A tryptophan lies amid the strands that form this binding site, in a hollow shared with other aromatic side chains and cysteines and bordered by polar, often charged loops. The target is a bacterial CENP-V/GFA domain-containing protein, and the binder is a nanobody. All the structures and binding effects here come from computation, not from experiment.

Target sequence: MIVAACHCGSLRLEIDSPPTEITECNCSICRRYGVLWAYYTPDQVRLQAGALTDIYMWDDRSIAFHRCRTCGCVSHWAPVDPGRNRMGINARLMAPEIVAQARVRHLDGANTERYID

Starting nanobody: QVQLVETGGGLVQPGGSLRLSCTASGFNVGYHVMNWVRQAPGKGLEWLSGITSRRGETYYADSVKGRFTISRDNAKNTLYLQMNSLQPDDTAVYFCAKPLSGPYGEPDGIEAFHYWGQGTQVTVSS

Predicted structure:
Amino acid sequence: MIVAACHCGSLRLEIDSPPTEITECNCSICRRYGVLWAYYTPDQVRLQAGALTDIYMWDDRSIAFHRCRTCGCVSHWAPVDPGRNRMGINARLMAPEIVAQARVRHLDGANTERYID
Amino acid sequence: QVQLVETGGGLVQPGGSLRLSCTASGFNVGYHVMNWVRQAPGKGLEWLSGITSRRGETYYADSVKGRFTISRDNAKNTLYLQMNSLQPDDTAVYFCAKPLSGPYGEPDGIEAFHYWGQGTQVTVSS
Repeated sequence: MIVAACHCGSLRLEIDSPPTEITECNCSICRRYGVLWAYYTPDQVRLQAGALTDIYMWDDRSIAFHRCRTCGCVSHWAPVDPGRNRMGINARLMAPEIVAQARVRHLDGANTERYID
Repeated sequence: QVQLVETGGGLVQPGGSLRLSCTASGFNVGYHVMNWVRQAPGKGLEWLSGITSRRGETYYADSVKGRFTISRDNAKNTLYLQMNSLQPDDTAVYFCAKPLSGPYGEPDGIEAFHYWGQGTQVTVSS
């Protein structure tokens, strides 16, 4: 079990296991957020009870990007459709040694929607 | 509401041509990888062609390379498939499809395509 938390501590995620890979996506929103995504199924992730986020959706509005209402850290994205079994966690909110031990992969979300490596 | 609607199918003689259209609403086709897929009678889904979002690069399955051309018109929010030199083996229902938007990571081929049109029938017969 590992923890991802925003800077102010009010938004906290408990995660079953550390990521072995993290994704740097170059699409327009991801490059502006500057995040590294770690992927999980929703049942592997527990948001602290009562935590509140602000949400951003764009274009087809199929996923929601969540951020801390207080300090603004982007914490995760989740699909709008609850039947989908995938979400992304901002690995930069994890302990730095976890990020350092994971393989970084580069996703060309801006063009091909495929990994370069 | 994302919607994809294919038109332009029909009956054509061998050697003939058809142009399929896929009109999209609820998103911008220029922001996404867009795909054509077909299903021949009694067969599984076959990926045919894709066009990348930003640079508009095109990719083709070997079975259609040189005969089919994917394109799009971003102003009309429409994807096209120009099909030339059609043969009876090209008889199928043709679909346009796209994966979910967002940084999902590795696509699972056709299984990653979430939004589909209803399909348009192409029949190649003398």

Numbering runs sequentially along each chain, not by an antibody scheme. The starting nanobody is the first working design. Its CDR3 sets P103 and Y104 against that tryptophan, target W77. CDR1 lies along the target's acidic loop at D59 and D60, and CDR2 gathers around target N111.

## Trial 1: T52L

T52 in CDR2 hydrogen-bonds to target N111 and rests against both N111 and T112. With leucine here, the variant ranks lower than the working design. Leucine keeps the packing but has no hydroxyl for the bond, and the binder's neighboring S53 and R54 lose backbone bonds to N111. The small polar threonine probably helps seat the whole turn.

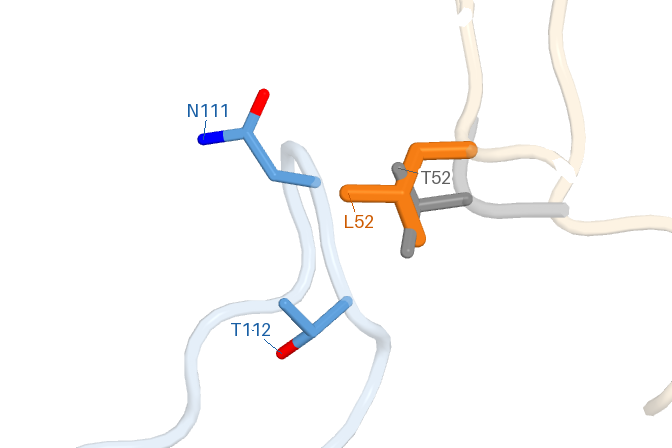
T52L beside target N111 and T112, with the old side chain gray, the new one orange and target residues blue. These views use one predicted model apiece and draw its polar contacts as dashes; the discussion ignores those that don't recur across predictions.

## Trial 2: F27N and E106D

F27 in CDR1 leans on target D60, while E106 in CDR3 only grazes target R86. Computed binding hardly moves, and the pair is not kept. N27 just reaches target D59, and D106 remains at the margin of R86. Binder K98 loses its salt bridge to D60, but binder S101 gains hydrogen bonds to the same acidic loop, which may compensate.

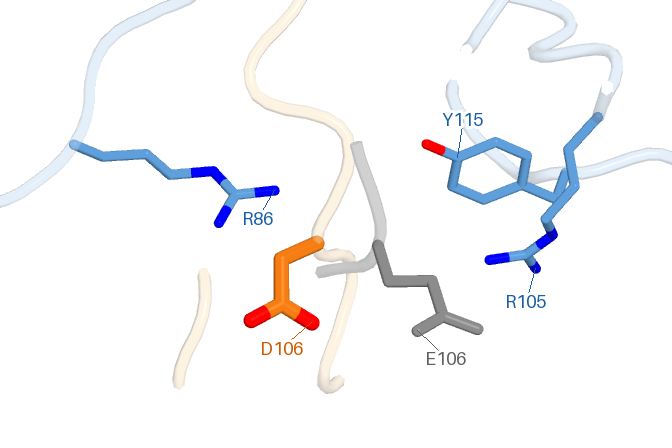
E106D with target R86, R105 and Y115.

## Trial 3: Y31F

Y31 in CDR1 lies against target W58, and this mutation removes only its hydroxyl. The variant scores level with the working design, which stays unchanged. Phenylalanine makes the same contact, so the hydroxyl appears to add little.

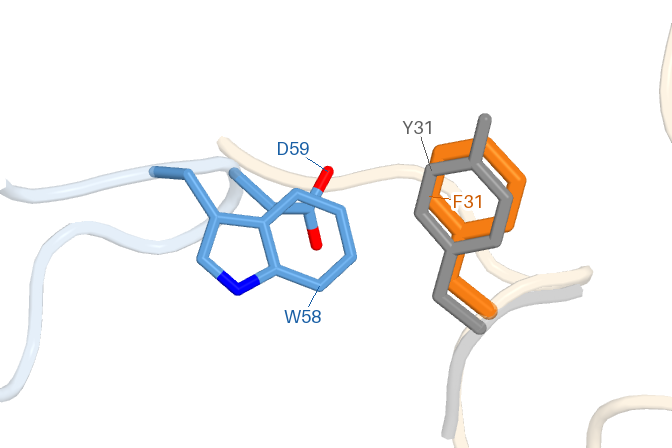
Y31F next to target W58 and D59.

## Trial 4: R55N

R55 in CDR2 touches target N111 and hydrogen-bonds to it through the backbone. Asparagine is expected neither to help nor to hurt, and arginine stays. Both contacts survive, as one might expect if this position works mainly through its main chain and has little use for the charge.

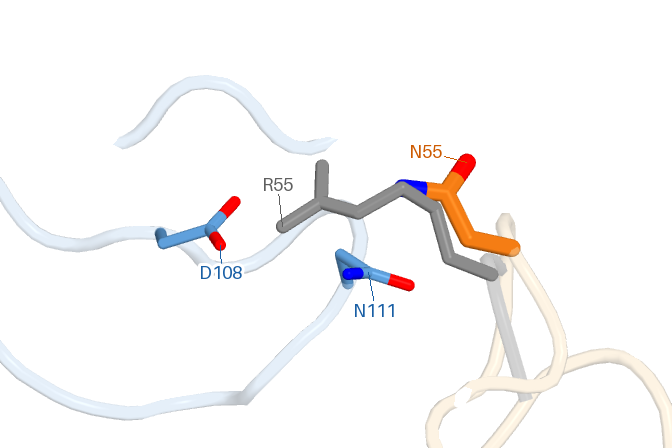
R55N with target D108 and N111.

## Trial 5: T52V and S53D

T52 bonds to target N111, and S53 bonds to the backbone of target A110 and N111. When both are replaced, computed binding goes down. Valine keeps threonine's packing without its hydrogen bond, aspartate merely brushes A110, and binder V33 and R54 each lose a backbone bond to this loop. The thinner polar network is the likely cause, though the two mutations cannot be separated.

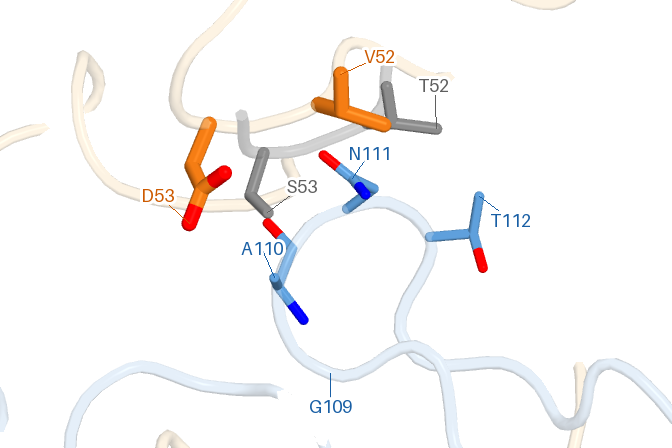
T52V and S53D against target G109, A110, N111 and T112.

## Trial 6: K98E

K98, at the base of CDR3, forms a salt bridge with target D60. Reversing its charge gives a variant that scores far below the working design. No reliable bound arrangement emerges, so there are no new contacts to read. Since the bridge disappears in trial 2 without an overall penalty, the trouble is probably repulsion from placing a carboxylate beside an acidic loop.

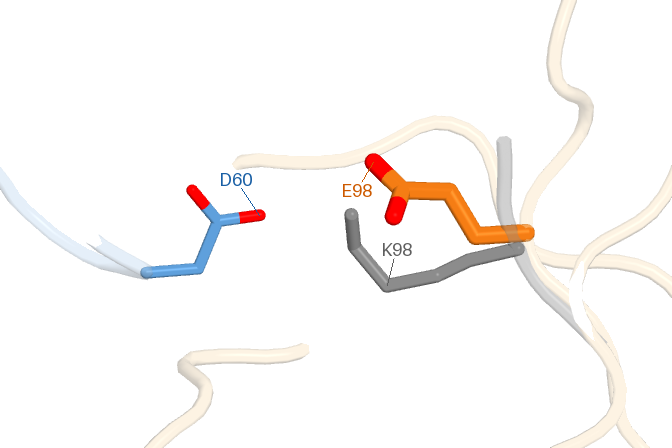
K98E laid onto the earlier design's pose, beside target D60.

## Trial 7: Y31H and S53K

Y31 contacts target W58, and S53 holds the backbone of target A110 and N111. The double mutant ranks about even with the working design and is set aside. H31 finds no lasting contact. K53 keeps the main-chain bond to N111, bonds to the backbone of target G109 and forms a salt bridge with target E113, while binder V33 and R54 lose backbone bonds. Gains and losses plausibly cancel.

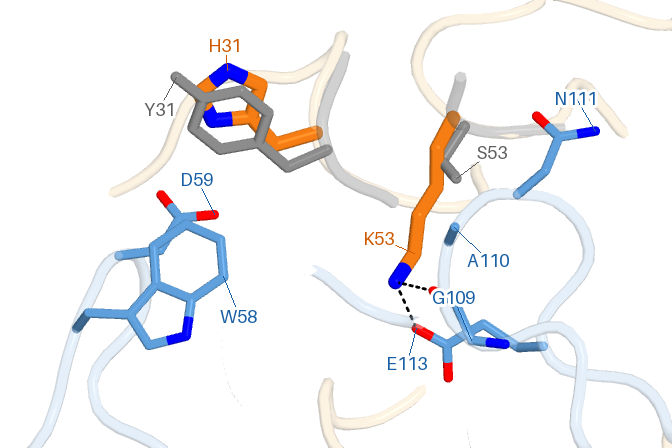
S53K and Y31H with target W58, G109, N111 and E113.

## Trial 8: Y104I

Y104 in CDR3 nestles against target I63, W77 and R86, with a backbone bond to R86. Isoleucine is expected to help, and this variant becomes the working design. It keeps the bond and the packing on I63 and W77, while binder P103 gains a backbone bond to W77. In this version of the loop, the smaller side chain may let its neighbor settle more closely.

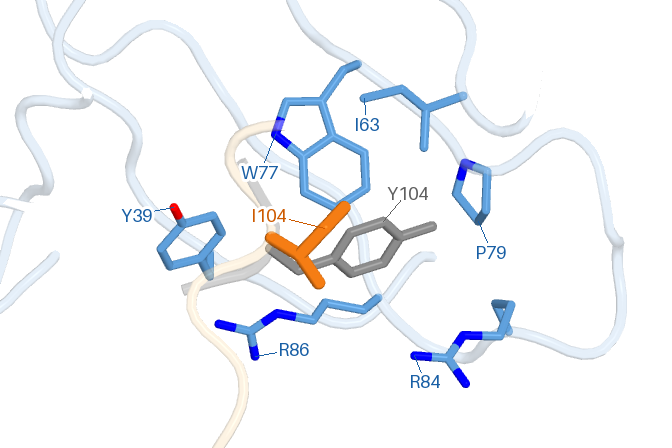
Y104I among target I63, W77, R84 and R86.

## Trial 9: N28K, R54H and G105W

N28 bonds to target D59 through both side chain and backbone. R54 and G105 make backbone bonds to target N111 and R86, respectively. By the model, the triple mutant is less likely to bind than the working design. K28 retains only the backbone bond, and H54 scarcely reaches its loop. W105 finds target Y39, R86 and Y115, but binder I104 loses its contacts with target I63 and R86. Any of these disturbances could be responsible.

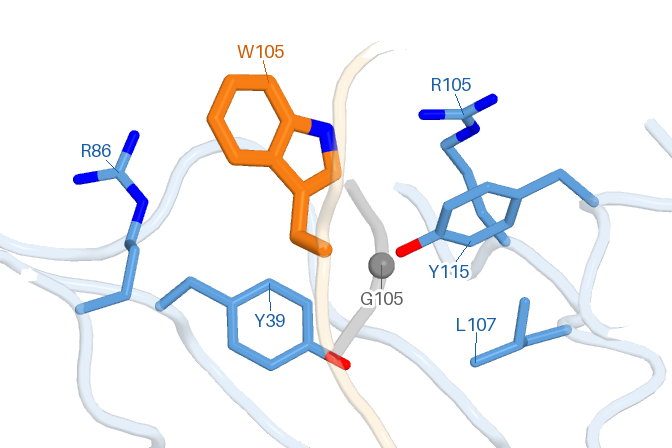
G105W with target Y39, R86 and Y115.

## Trial 10: V33L and Y115A

V33 in CDR1 sits against target T112 and E113, and the binder's own Y115 touches target S62. This pair ranks lower. L33 contacts E113 but no longer T112, and A115 makes no steady contact. Binder R54 and R55 lose their backbone bonds to target N111, and binder D108 loses a salt bridge to target R114. The longer leucine may nudge that target loop, though the missing tyrosine could matter as much.

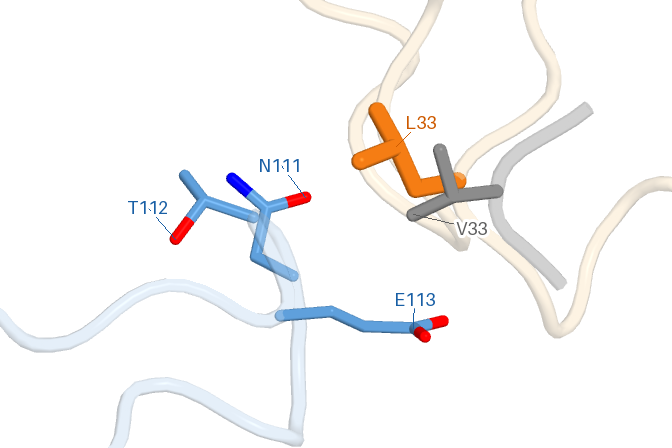
V33L beside target N111, T112 and E113.

## Trial 11: V33K, T52N and S53Y

All three positions face one target loop: V33 touches its T112 and E113, while T52 and S53 bond to its N111. Computed binding drops steeply. K33 brings a positive charge close to target R114, N52 and Y53 make only glancing contact, and binder R54 and R55 lose their bonds to N111. Repulsion and added bulk probably combine to unseat CDR2.

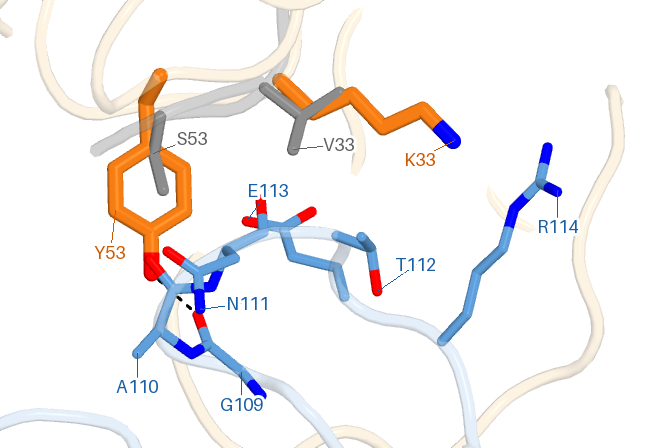
V33K and S53Y along the target loop from G109 to R114.

## Trial 12: E106P

In the working design, E106 forms a salt bridge with target R84 and lies against target R86. The proline variant scores below it. P106 reaches target Y39 and Y115 and makes a backbone bond to R86, but the bridge is gone. Binder I104 also slips off target I63, and G105 loses its bond to R86, suggesting that proline's constrained backbone fits poorly with the loop as it stands.

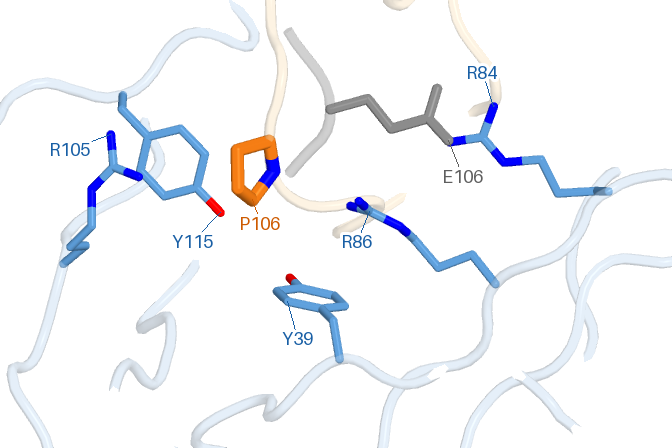
E106P with target Y39, R84, R86 and Y115.

## Trial 13: P103W

P103 sits among target C25, C30, W37, F65 and W77, with backbone bonds to Y39 and W77. Tryptophan is expected to hurt. It only skims target R84, and binder I104 loses its hold on target I63, W77 and R86 as well. The hollow seems to fit a compact ring and to have no room for an indole.

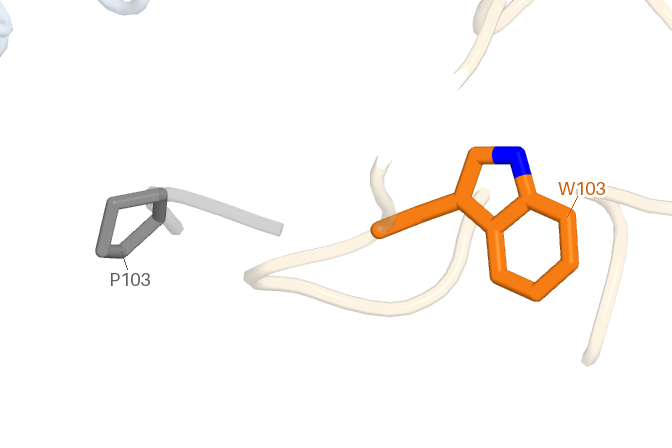
P103W, with the earlier binder laid onto the new pose.

## Trial 14: E106Y

Here tyrosine replaces the glutamate that pairs with target R84 and touches R86. The variant ranks lower than the working design. Y106 lies against both arginines and hydrogen-bonds to R84, but that may be a poor trade for a charge pair. Farther off, binder F27 loses contact with target D60.

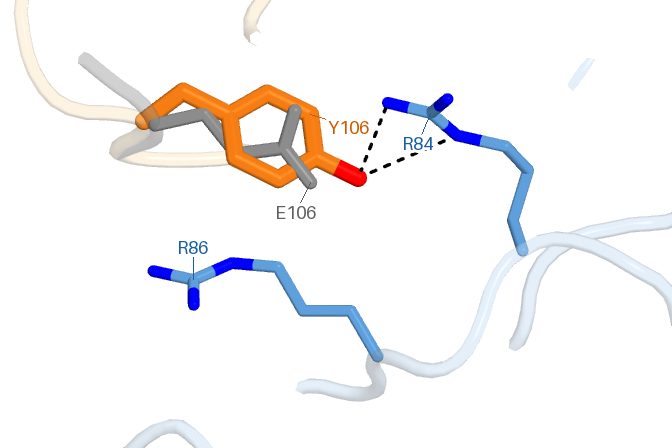
E106Y beside target R84 and R86.

## Trial 15: I104Y and E106P

I104, which touches target I63 and W77, returns to tyrosine, and E106, the partner of target R84, becomes proline. Computed binding goes up, and the working design takes both mutations. Y104 spans target I63, W77, R84 and R86, while P106 touches target Y115 and bonds to R86 through its backbone. Binder A112 and F113 gain backbone bonds to R84.

Tyrosine ranks below isoleucine in trial 8, and proline alone ranks lower in trial 12, so the two positions appear coupled. Perhaps the aromatic ring can cover R84 once the glutamate releases it, which the shorter isoleucine cannot do.

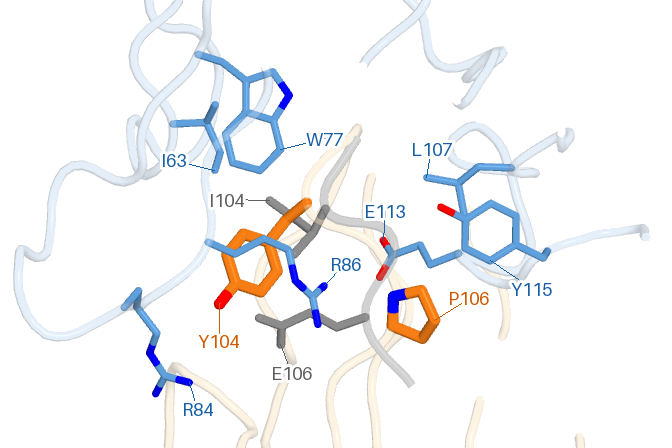
I104Y and E106P with target I63, W77, R84, R86 and Y115.

## Trial 16: V29L, G102P and G105P

V29 in CDR1 has no regular contact with the target. In CDR3, G102 brushes target C25, C27, L107 and G109, and G105 brushes target R86 and L107. The variant scores above the working design, and all three mutations are kept. L29 still has no steady partner, but P102 rests on target G109 and E113, and P105 on target Y39, W77 and R86. Binder Y104 gains target P79 while losing its backbone bond to R86. The prolines probably add packing surface and stiffen the loop, though no mutation is tested alone.

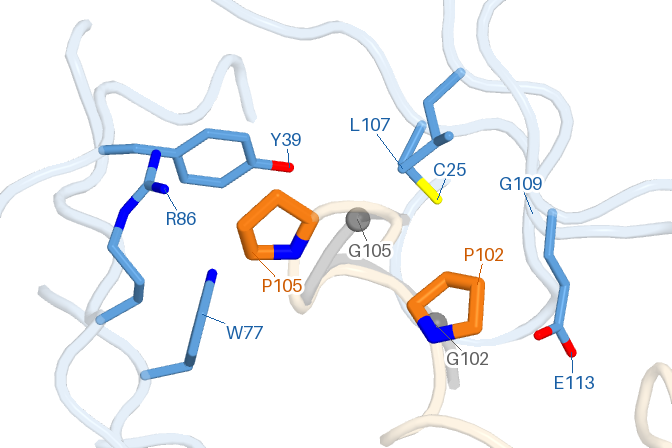
G102P and G105P among target Y39, W77, R86, G109 and E113.

## What the target asks of a binder

The design from trial 16 is the best overall and ranks far higher than the start, with a confidently predicted interface. It differs from the start by V29L, G102P, G105P and E106P.

Final nanobody: QVQLVETGGGLVQPGGSLRLSCTASGFNLGYHVMNWVRQAPGKGLEWLSGITSRRGETYYADSVKGRFTISRDNAKNTLYLQMNSLQPDDTAVYFCAKPLSPPYPPPDGIEAFHYWGQGTQVTVSS

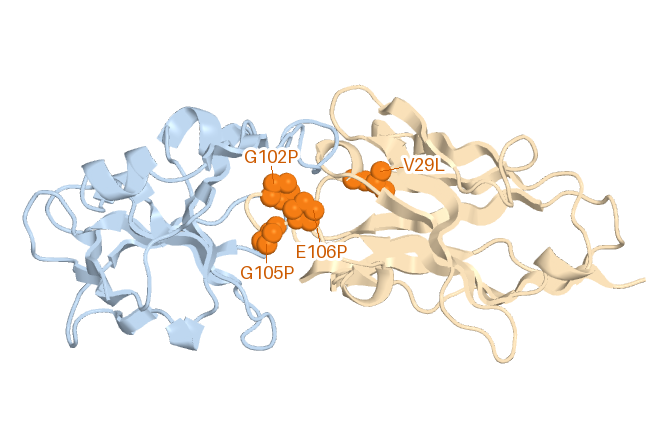
The whole final complex, with the target pale blue, the binder pale orange and side chains that differ from the start as orange spheres.

The predictions favor a compact, proline-rich CDR3 tip over target W77, with binder P103 in the hollow and Y104 reaching from target I63 to R84 and R86. Binder positions 104 and 106 are best chosen together: isoleucine is preferred alongside glutamate, but tyrosine with proline ranks higher still.

On one flank, they favor small binder residues at the target's N111 loop, with V33 for packing and the hydroxyls of T52 and S53 for hydrogen bonds. On the other, binder N28, H32, K98 and S101 offer hydrogen bonds and positive charge to target D59 and D60. Binder positions 31 and 55 look more forgiving. The changes to avoid, by the model, are an acid at binder position 98, a bulky ring at 103, loss of the hydroxyl at 52, and a lysine at 33 combined with larger side chains in CDR2.